A nanobody against a bacterial HEPN domain

The surface this nanobody covers, on a bacterial HEPN domain-containing protein, is part helix and part loop. The helices present charged, polar and aromatic side chains, and the neighboring loops add proline, leucine and further aromatic rings. All structures and binding outcomes here come from prediction, and none has been measured.

The target sequence is: MNTHVEKWLNYAKADLEAAEVLVTHPKSFYSYQLTVLHCHQAIEKILKTFIVSNGGMPKKVHNLIYLLQESGLKLSKEIEEYVATLNPHYQPARYPDITYKGPILRYNEKTAKEHFKNTKEAFECIEKNIIQKK

The starting nanobody is: QVQLVESGGGLVQAGGSLRLSCVVSGSGVRILNAGWYRQAPGKQRELVAAIDLFGNTAYVDSVKGRFTISKDNAKKTVYLQMNSLKPEDTADYFCNLLISTSLIEYVWGQGTQVTVSS

This is the structural model for those sequences.
């Protein structure tokens, strides 16, 4: 793994670690929305890491469905479906003045833990595809 | 090509009930996330109810306790049960679904009109 890919991977891992800390040691109710934001960012960055590892240049987008398709990565249908459901959480977890009456549920302990568990499974699957290319 | 068909709208007296359905065509379809939106004339479209992949639900305050969203992947259908209807619930109702087939995509329905008379 070259230094450029390793740097991308470490940035992706940092988001996963942040999500874990926030969901296991919350300091406020806002910790749960930040958990899901970091889940989104972890998956975004690991998908971009995979694209870079294959010699590609990932587009500067936050759309996980697009990045999954661009990557050409073959994951189980279940993981791909979960990744797609994470897609809308980029903006509402950041901005209190954005009223989200869309299909995004309220952030709480239960939903944040569900997101972290499924994010970790997807992340590890994608990471394995990066590491095994050596 | 995937199509969504809403049904169950119509004219109902205040205090009445309606059940909206949003049916997805095609084989091998899974509904992941779903939402019901409404739009009154001259107003912006607003979310009414949502359900996620895990079955968790959320509602806008104005419909809590009166409306119930559900999904049935065996029937490829998302429902909105609307009880204790009020004139302010009058709007076009639309479903928006995140759907998995050979592709994963968001799809909108064409809408069904709900009119609640006083």
């Amino acid at each position: 793994m070259n230094t450029h890919v390793e740097k991308w991977l470490n940035y992706a891992k940092a988001d996963l670690e942040a999500a874990e800390v926030l969901v296991t040691h919350p300091k406020s109710f806002y910790s749960y929305q930040l958990t899901v934001l970091h889940c989104h960012q972890a998956i975004e960055k690991i998908l971009k890491t995979f694209i870079v590892s294959n010699g590609g240049m990932p587009k500067k987008v936050h759309n996980l469905i697009y990045l999954l398709q661009e990557s050409g990565l073959k994951l189980s249908k279940e993981i791909e479906e979960y990744v797609a459901t994470l897609n809308p959480h980029y903006q509402p977890a950041r901005y209190p003045d954005i009223t989200y009456k869309g299909p995004i549920l309220r952030y709480n302990e239960k939903t944040a833990k569900e997101h972290f568990k499924n994010t970790k499974e997807a992340f590890e699957c994608i990471e394995k595809n990066i590491i095994q290319k050596k | 090509q995937v199509q969504l068909v809403e049904s169950g709208g119509g004219l109902v007296q205040a205090g009445g009930s309606l059940r909206l359905s949003c049916v997805v065509s095609g084989s091998g379809v899974r509904i992941l996330n779903a939402g019901w939106y409404r739009q009154a004339p001259g107003k912006q479209r607003e979310l009414v109810a949502a359900i996620d992949l895990f079955g968790n639900t959320a509602y806008v305050d104005s419909v809590k306790g009166r409306f119930t969203i559900s999904k049935d992947n065996a029937k490829k259908t998302v429902y909105l049960q609307m009880n204790s209807l009020k004139p302010e619930d009058t709007a076009d109702y639309f479903c928006n679904l995140l759907i998995s087939t050979s592709l994963i995509e968001y799809v909108w329905g064409q809408g069904t009109q709900v009119t609640v008379s006083s």

Both chains are numbered sequentially, without an antibody numbering scheme. Every edit is to the binder, and each variant is compared with the working design, the best so far.

The first variant changes I to K at position 104, in CDR3, where isoleucine rests against target E80, E81 and A84. Predicted affinity holds after the edit. The pose shifts, leaving lysine only grazing target N63 and N87. Binder S100 and T101 lose their hydrogen bonds, while new packing by binder Y106 may compensate. The edit is not kept.

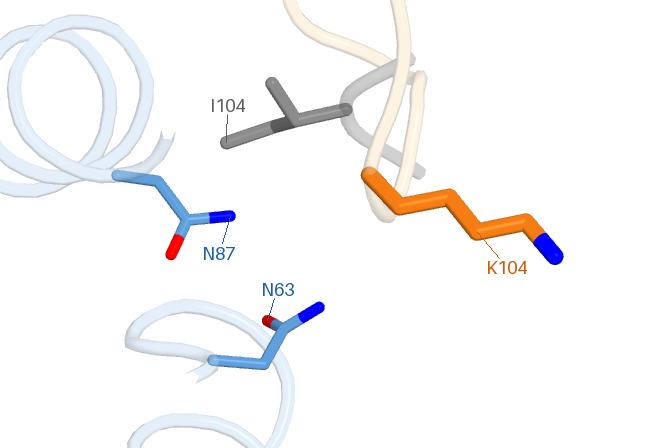
I to K at position 104 near target N63 and N87, with the old binder overlaid on the new pose, the old side chain gray, the new one orange and target residues blue. The close-ups each come from a single predicted structure, whose polar contacts are dashed; a bond that most other predictions lack is treated as absent in the text.

Next comes Y to V at position 106, a CDR3 tyrosine that brushes target A84 and P88. The change seems to hurt predicted binding and is dropped. Valine makes no lasting contact, and binder A50 and I104 both lose packing, so the ring may help seat its neighbors in this pose.

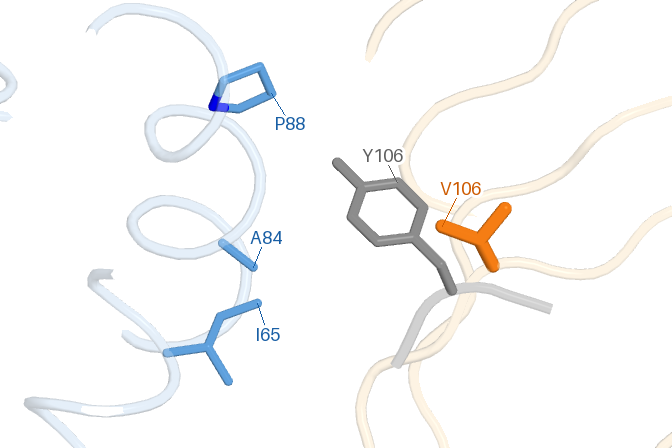
Y to V at position 106, with target I65, A84 and P88.

G to A at position 35 adds a methyl group in CDR1, where glycine lies just within reach of target P103. The net result is essentially unchanged predicted binding. Alanine finds no steady partner, apparently offering the target nothing, and glycine stays.

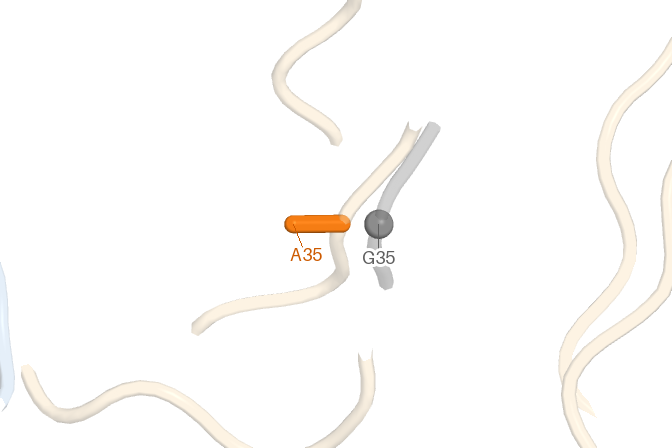
G to A at position 35, with no target residue near enough to draw.

One variant pairs R to F at position 30 with S to I at position 100. The CDR1 arginine forms a salt bridge with target E81, and the CDR3 serine hydrogen-bonds to the same glutamate. The pair severely impairs predicted binding and is discarded. No reliable pose emerges. Replacing polar partners of a carboxylate with hydrophobic groups is plausibly costly, though the blame cannot be divided.

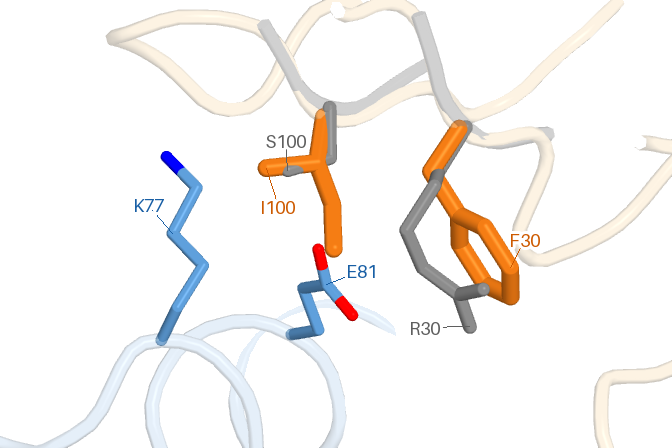
R to F at position 30 and S to I at position 100, overlaid on the earlier pose near target K77 and E81.

A to R at position 34 replaces a CDR1 alanine that skims target P103. When it enters the working design, predicted binding declines steeply. The complex cannot be modelled with confidence, perhaps because a long, charged side chain does not fit here. Alanine stays.

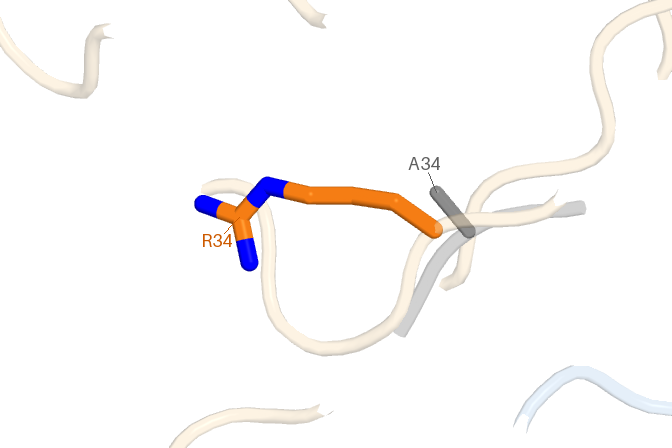
A to R at position 34, with no target residue near enough to draw.

Another variant combines R to S at position 30, the partner of target E81, with N to F at position 56. This CDR2 asparagine hydrogen-bonds to target K110 and E114 and lies against T111. This binder is predicted to hold the target more loosely, and neither edit is kept. Serine scarcely reaches target K77 and E81, while phenylalanine packs against asparagine's former partners. The missing salt bridge is a likely cause, though this variant alone cannot establish that.

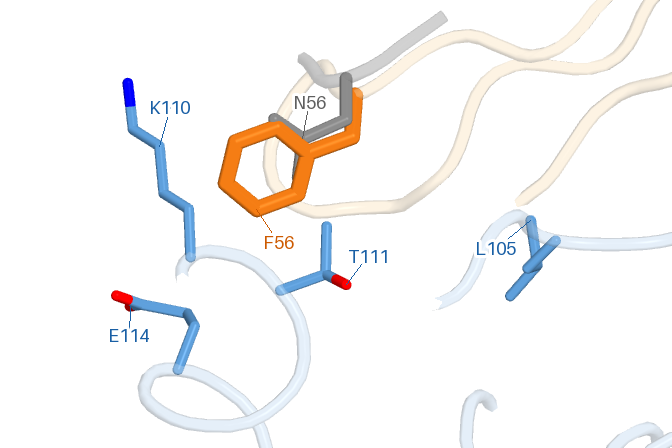
N to F at position 56, with target L105, K110, T111 and E114.

R to D at position 30 reverses the charge that pairs with target E81. As a result, predicted affinity decreases sharply, and the edit is dropped. There is no dependable pose to inspect, but aspartate would be expected to repel the glutamate that arginine attracts.

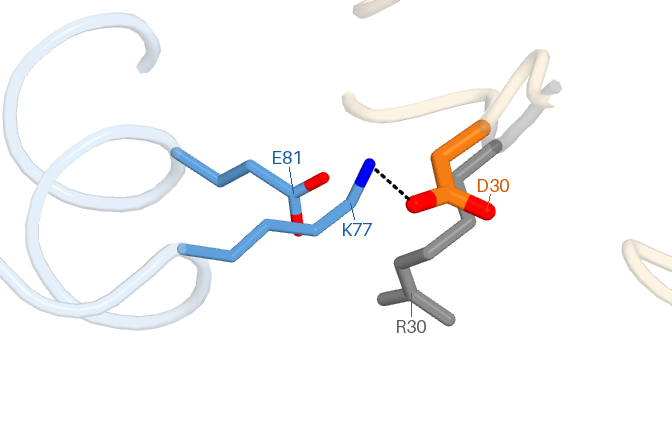
R to D at position 30, with target K77 and E81.

L to F at position 103 enlarges a CDR3 residue in glancing contact with target Q69. The change seems to do nothing for predicted binding. The ring has no stable contact, suggesting a peripheral position, and leucine stays.

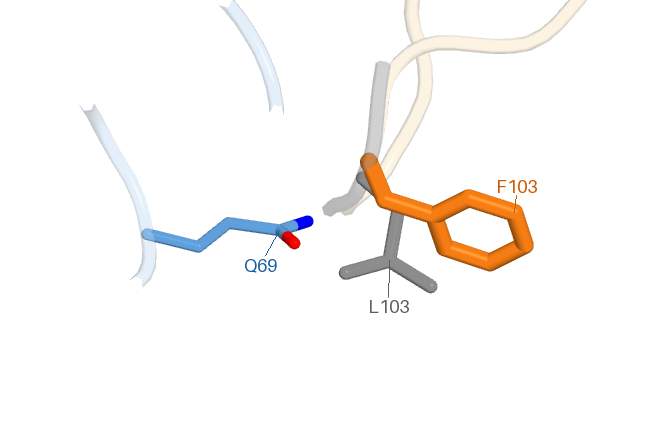
L to F at position 103, with target Q69.

R to S at position 30 now appears alone, again replacing the partner of target E81. The upshot is poorer predicted binding, and arginine stays. Serine only grazes target K77 and E81, and binder I104 loses its packing on E81. This edit could therefore account for the earlier decline with F56, and every replacement tried here points to the value of the salt bridge.

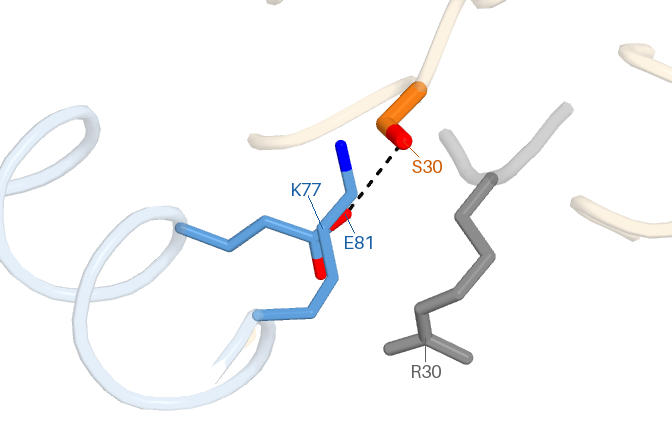
R to S at position 30, with target K77 and E81.

The next variant joins L to I at position 53 with E to R at position 105. The CDR2 leucine packs against target Y82 and T85, while the CDR3 glutamate has no steady contact. The pair improves predicted binding, and both edits enter the working design. Isoleucine lies against target E81 and T85, and arginine finds no lasting partner. Altered packing or a more positive charge near an acidic helix might help, but neither edit is tested alone.

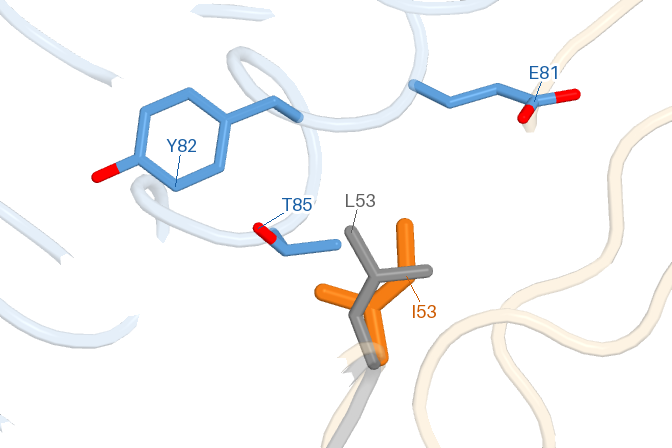
L to I at position 53, with target E81, Y82 and T85.

N to A at position 56 removes the amide that hydrogen-bonds to target K110 and E114. With this edit in the working design, predicted binding improves greatly, and it is carried forward. The pose shifts, and alanine settles against target Y107 and T111. Binder D52 escapes the like charge of target E114 and hydrogen-bonds to H115, binder N33 bonds to the backbone of target T85, and binder F54 gains packing on target T111. Giving up the amide's bonds probably permits a better overall fit.

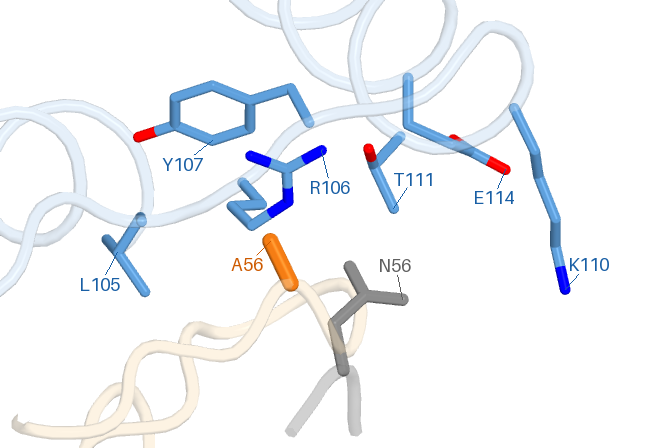
N to A at position 56, with target L105, R106, Y107, K110, T111 and E114.

A to G at position 58 removes a CDR2 methyl group that presses on target P103, I104 and L105. This binder is predicted to hold the target more tightly and becomes the working design. Glycine touches those residues only lightly, but binder V60 now packs on target G102, and binder Y106 on target H89. The extra room may let the target loop settle closer.

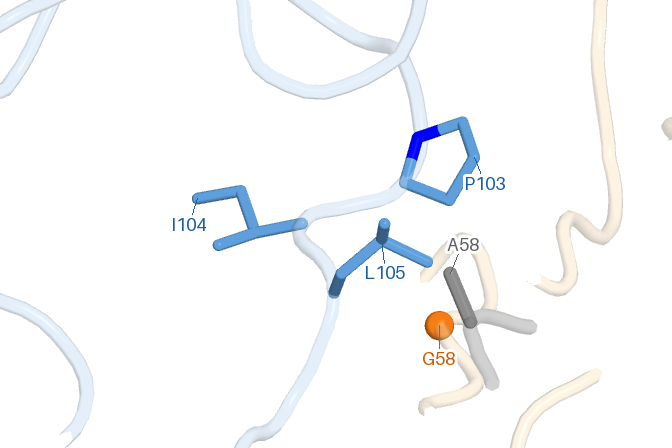
A to G at position 58, with target P103, I104 and L105.

Y to M at position 106 replaces a ring that now rests on target H89 and Y90. Predicted affinity holds, and tyrosine stays. Methionine makes no steady contact, so the ring's packing appears dispensable in this pose. The contacts do not fully explain why valine fared worse in the earlier design.

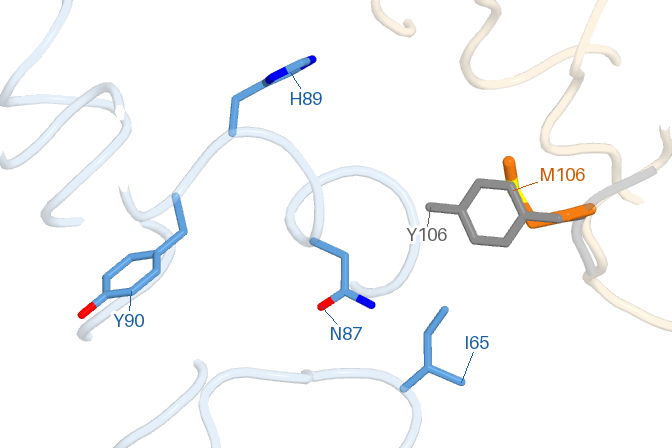
Y to M at position 106, with target I65, N87, H89 and Y90.

A to W at position 50 replaces a CDR2 alanine in light contact with target Y90, P103 and L105. The change seems to hurt predicted binding badly and is discarded. Tryptophan packs on target P88, H89 and L105, but binder F54, A56 and V60 all lose contacts. Its bulk probably wedges the surfaces apart.

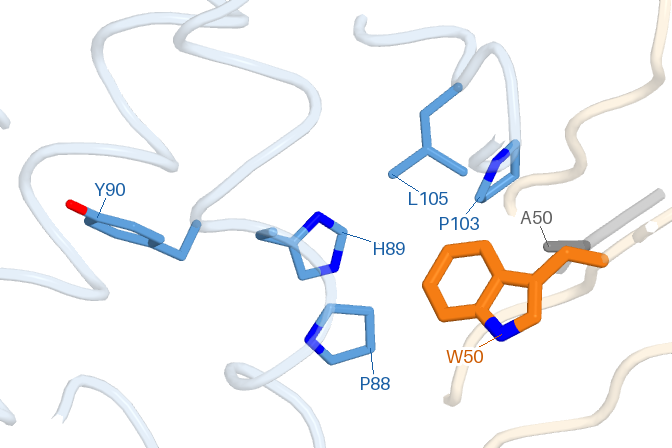
A to W at position 50, with target P88, H89, Y90, P103 and L105.

A to I at position 56 comes with Y to F at position 59. Alanine lies against target Y107 and T111, and tyrosine brushes target P103 and I104. On balance, predicted binding is unaffected, and neither edit is kept. Phenylalanine retains the light contacts, while isoleucine additionally reaches target H89 and L105. Binder D52 gains a hydrogen bond to target H89, but binder F54 and Y106 lose packing, so gains and losses may cancel.

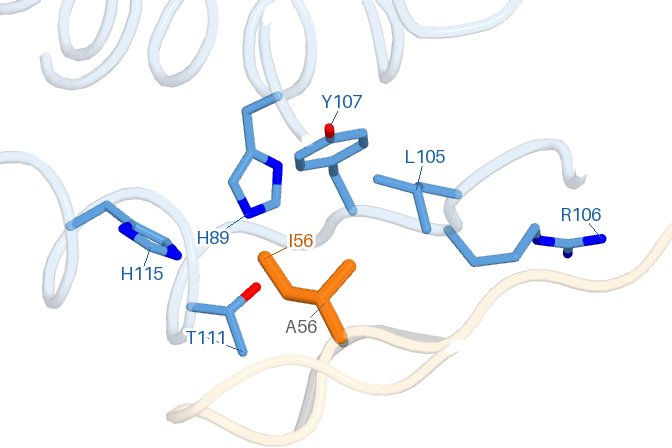
A to I at position 56, with target H89, L105, R106, Y107, T111 and H115.

A to V at position 56 again enlarges the residue facing target Y107 and T111. This edit does not noticeably move predicted binding, and alanine stays. Valine makes the same exchange of contacts as isoleucine, suggesting that the site accepts several aliphatic side chains without rewarding size.

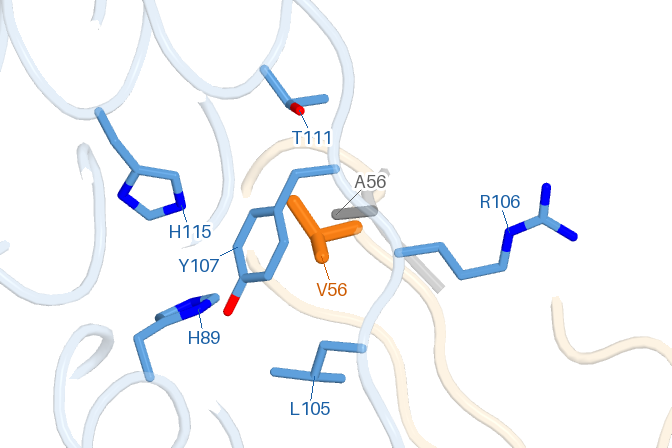
A to V at position 56, with target H89, L105, R106, Y107, T111 and H115.

The best design overall carries L to I at position 53, N to A at position 56, A to G at position 58 and E to R at position 105. It has a confidently modelled interface and is predicted to bind far better than the start.

Its sequence is: QVQLVESGGGLVQAGGSLRLSCVVSGSGVRILNAGWYRQAPGKQRELVAAIDIFGATGYVDSVKGRFTISKDNAKKTVYLQMNSLKPEDTADYFCNLLISTSLIRYVWGQGTQVTVSS

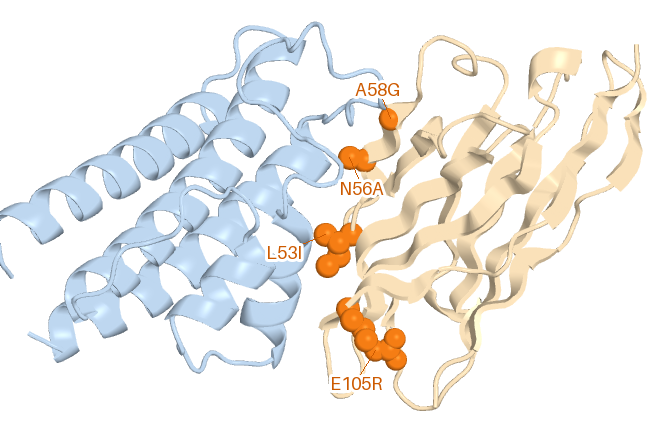
The final complex, with the target pale blue, the binder pale orange and the side chains that differ from the start as orange spheres.

The predictions favor a binder that meets target E81 with the positive charge of R30, supported by a hydrogen bond from S100. Binder L32, I53 and L98 supply aliphatic packing around target T85, and the ring of binder F54 covers target Y82, T111, E114, H115 and N118. Binder N33, Y37, D52 and N96 add hydrogen bonds to target T85, H89, H115 and Y90 respectively, although these positions are not varied. Facing the target loop from G102 to Y107, the predictions prefer alanine or another modest aliphatic residue at binder position 56, and glycine at 58. They disfavor losing or reversing the charge at position 30, and placing large side chains at 34 or 50.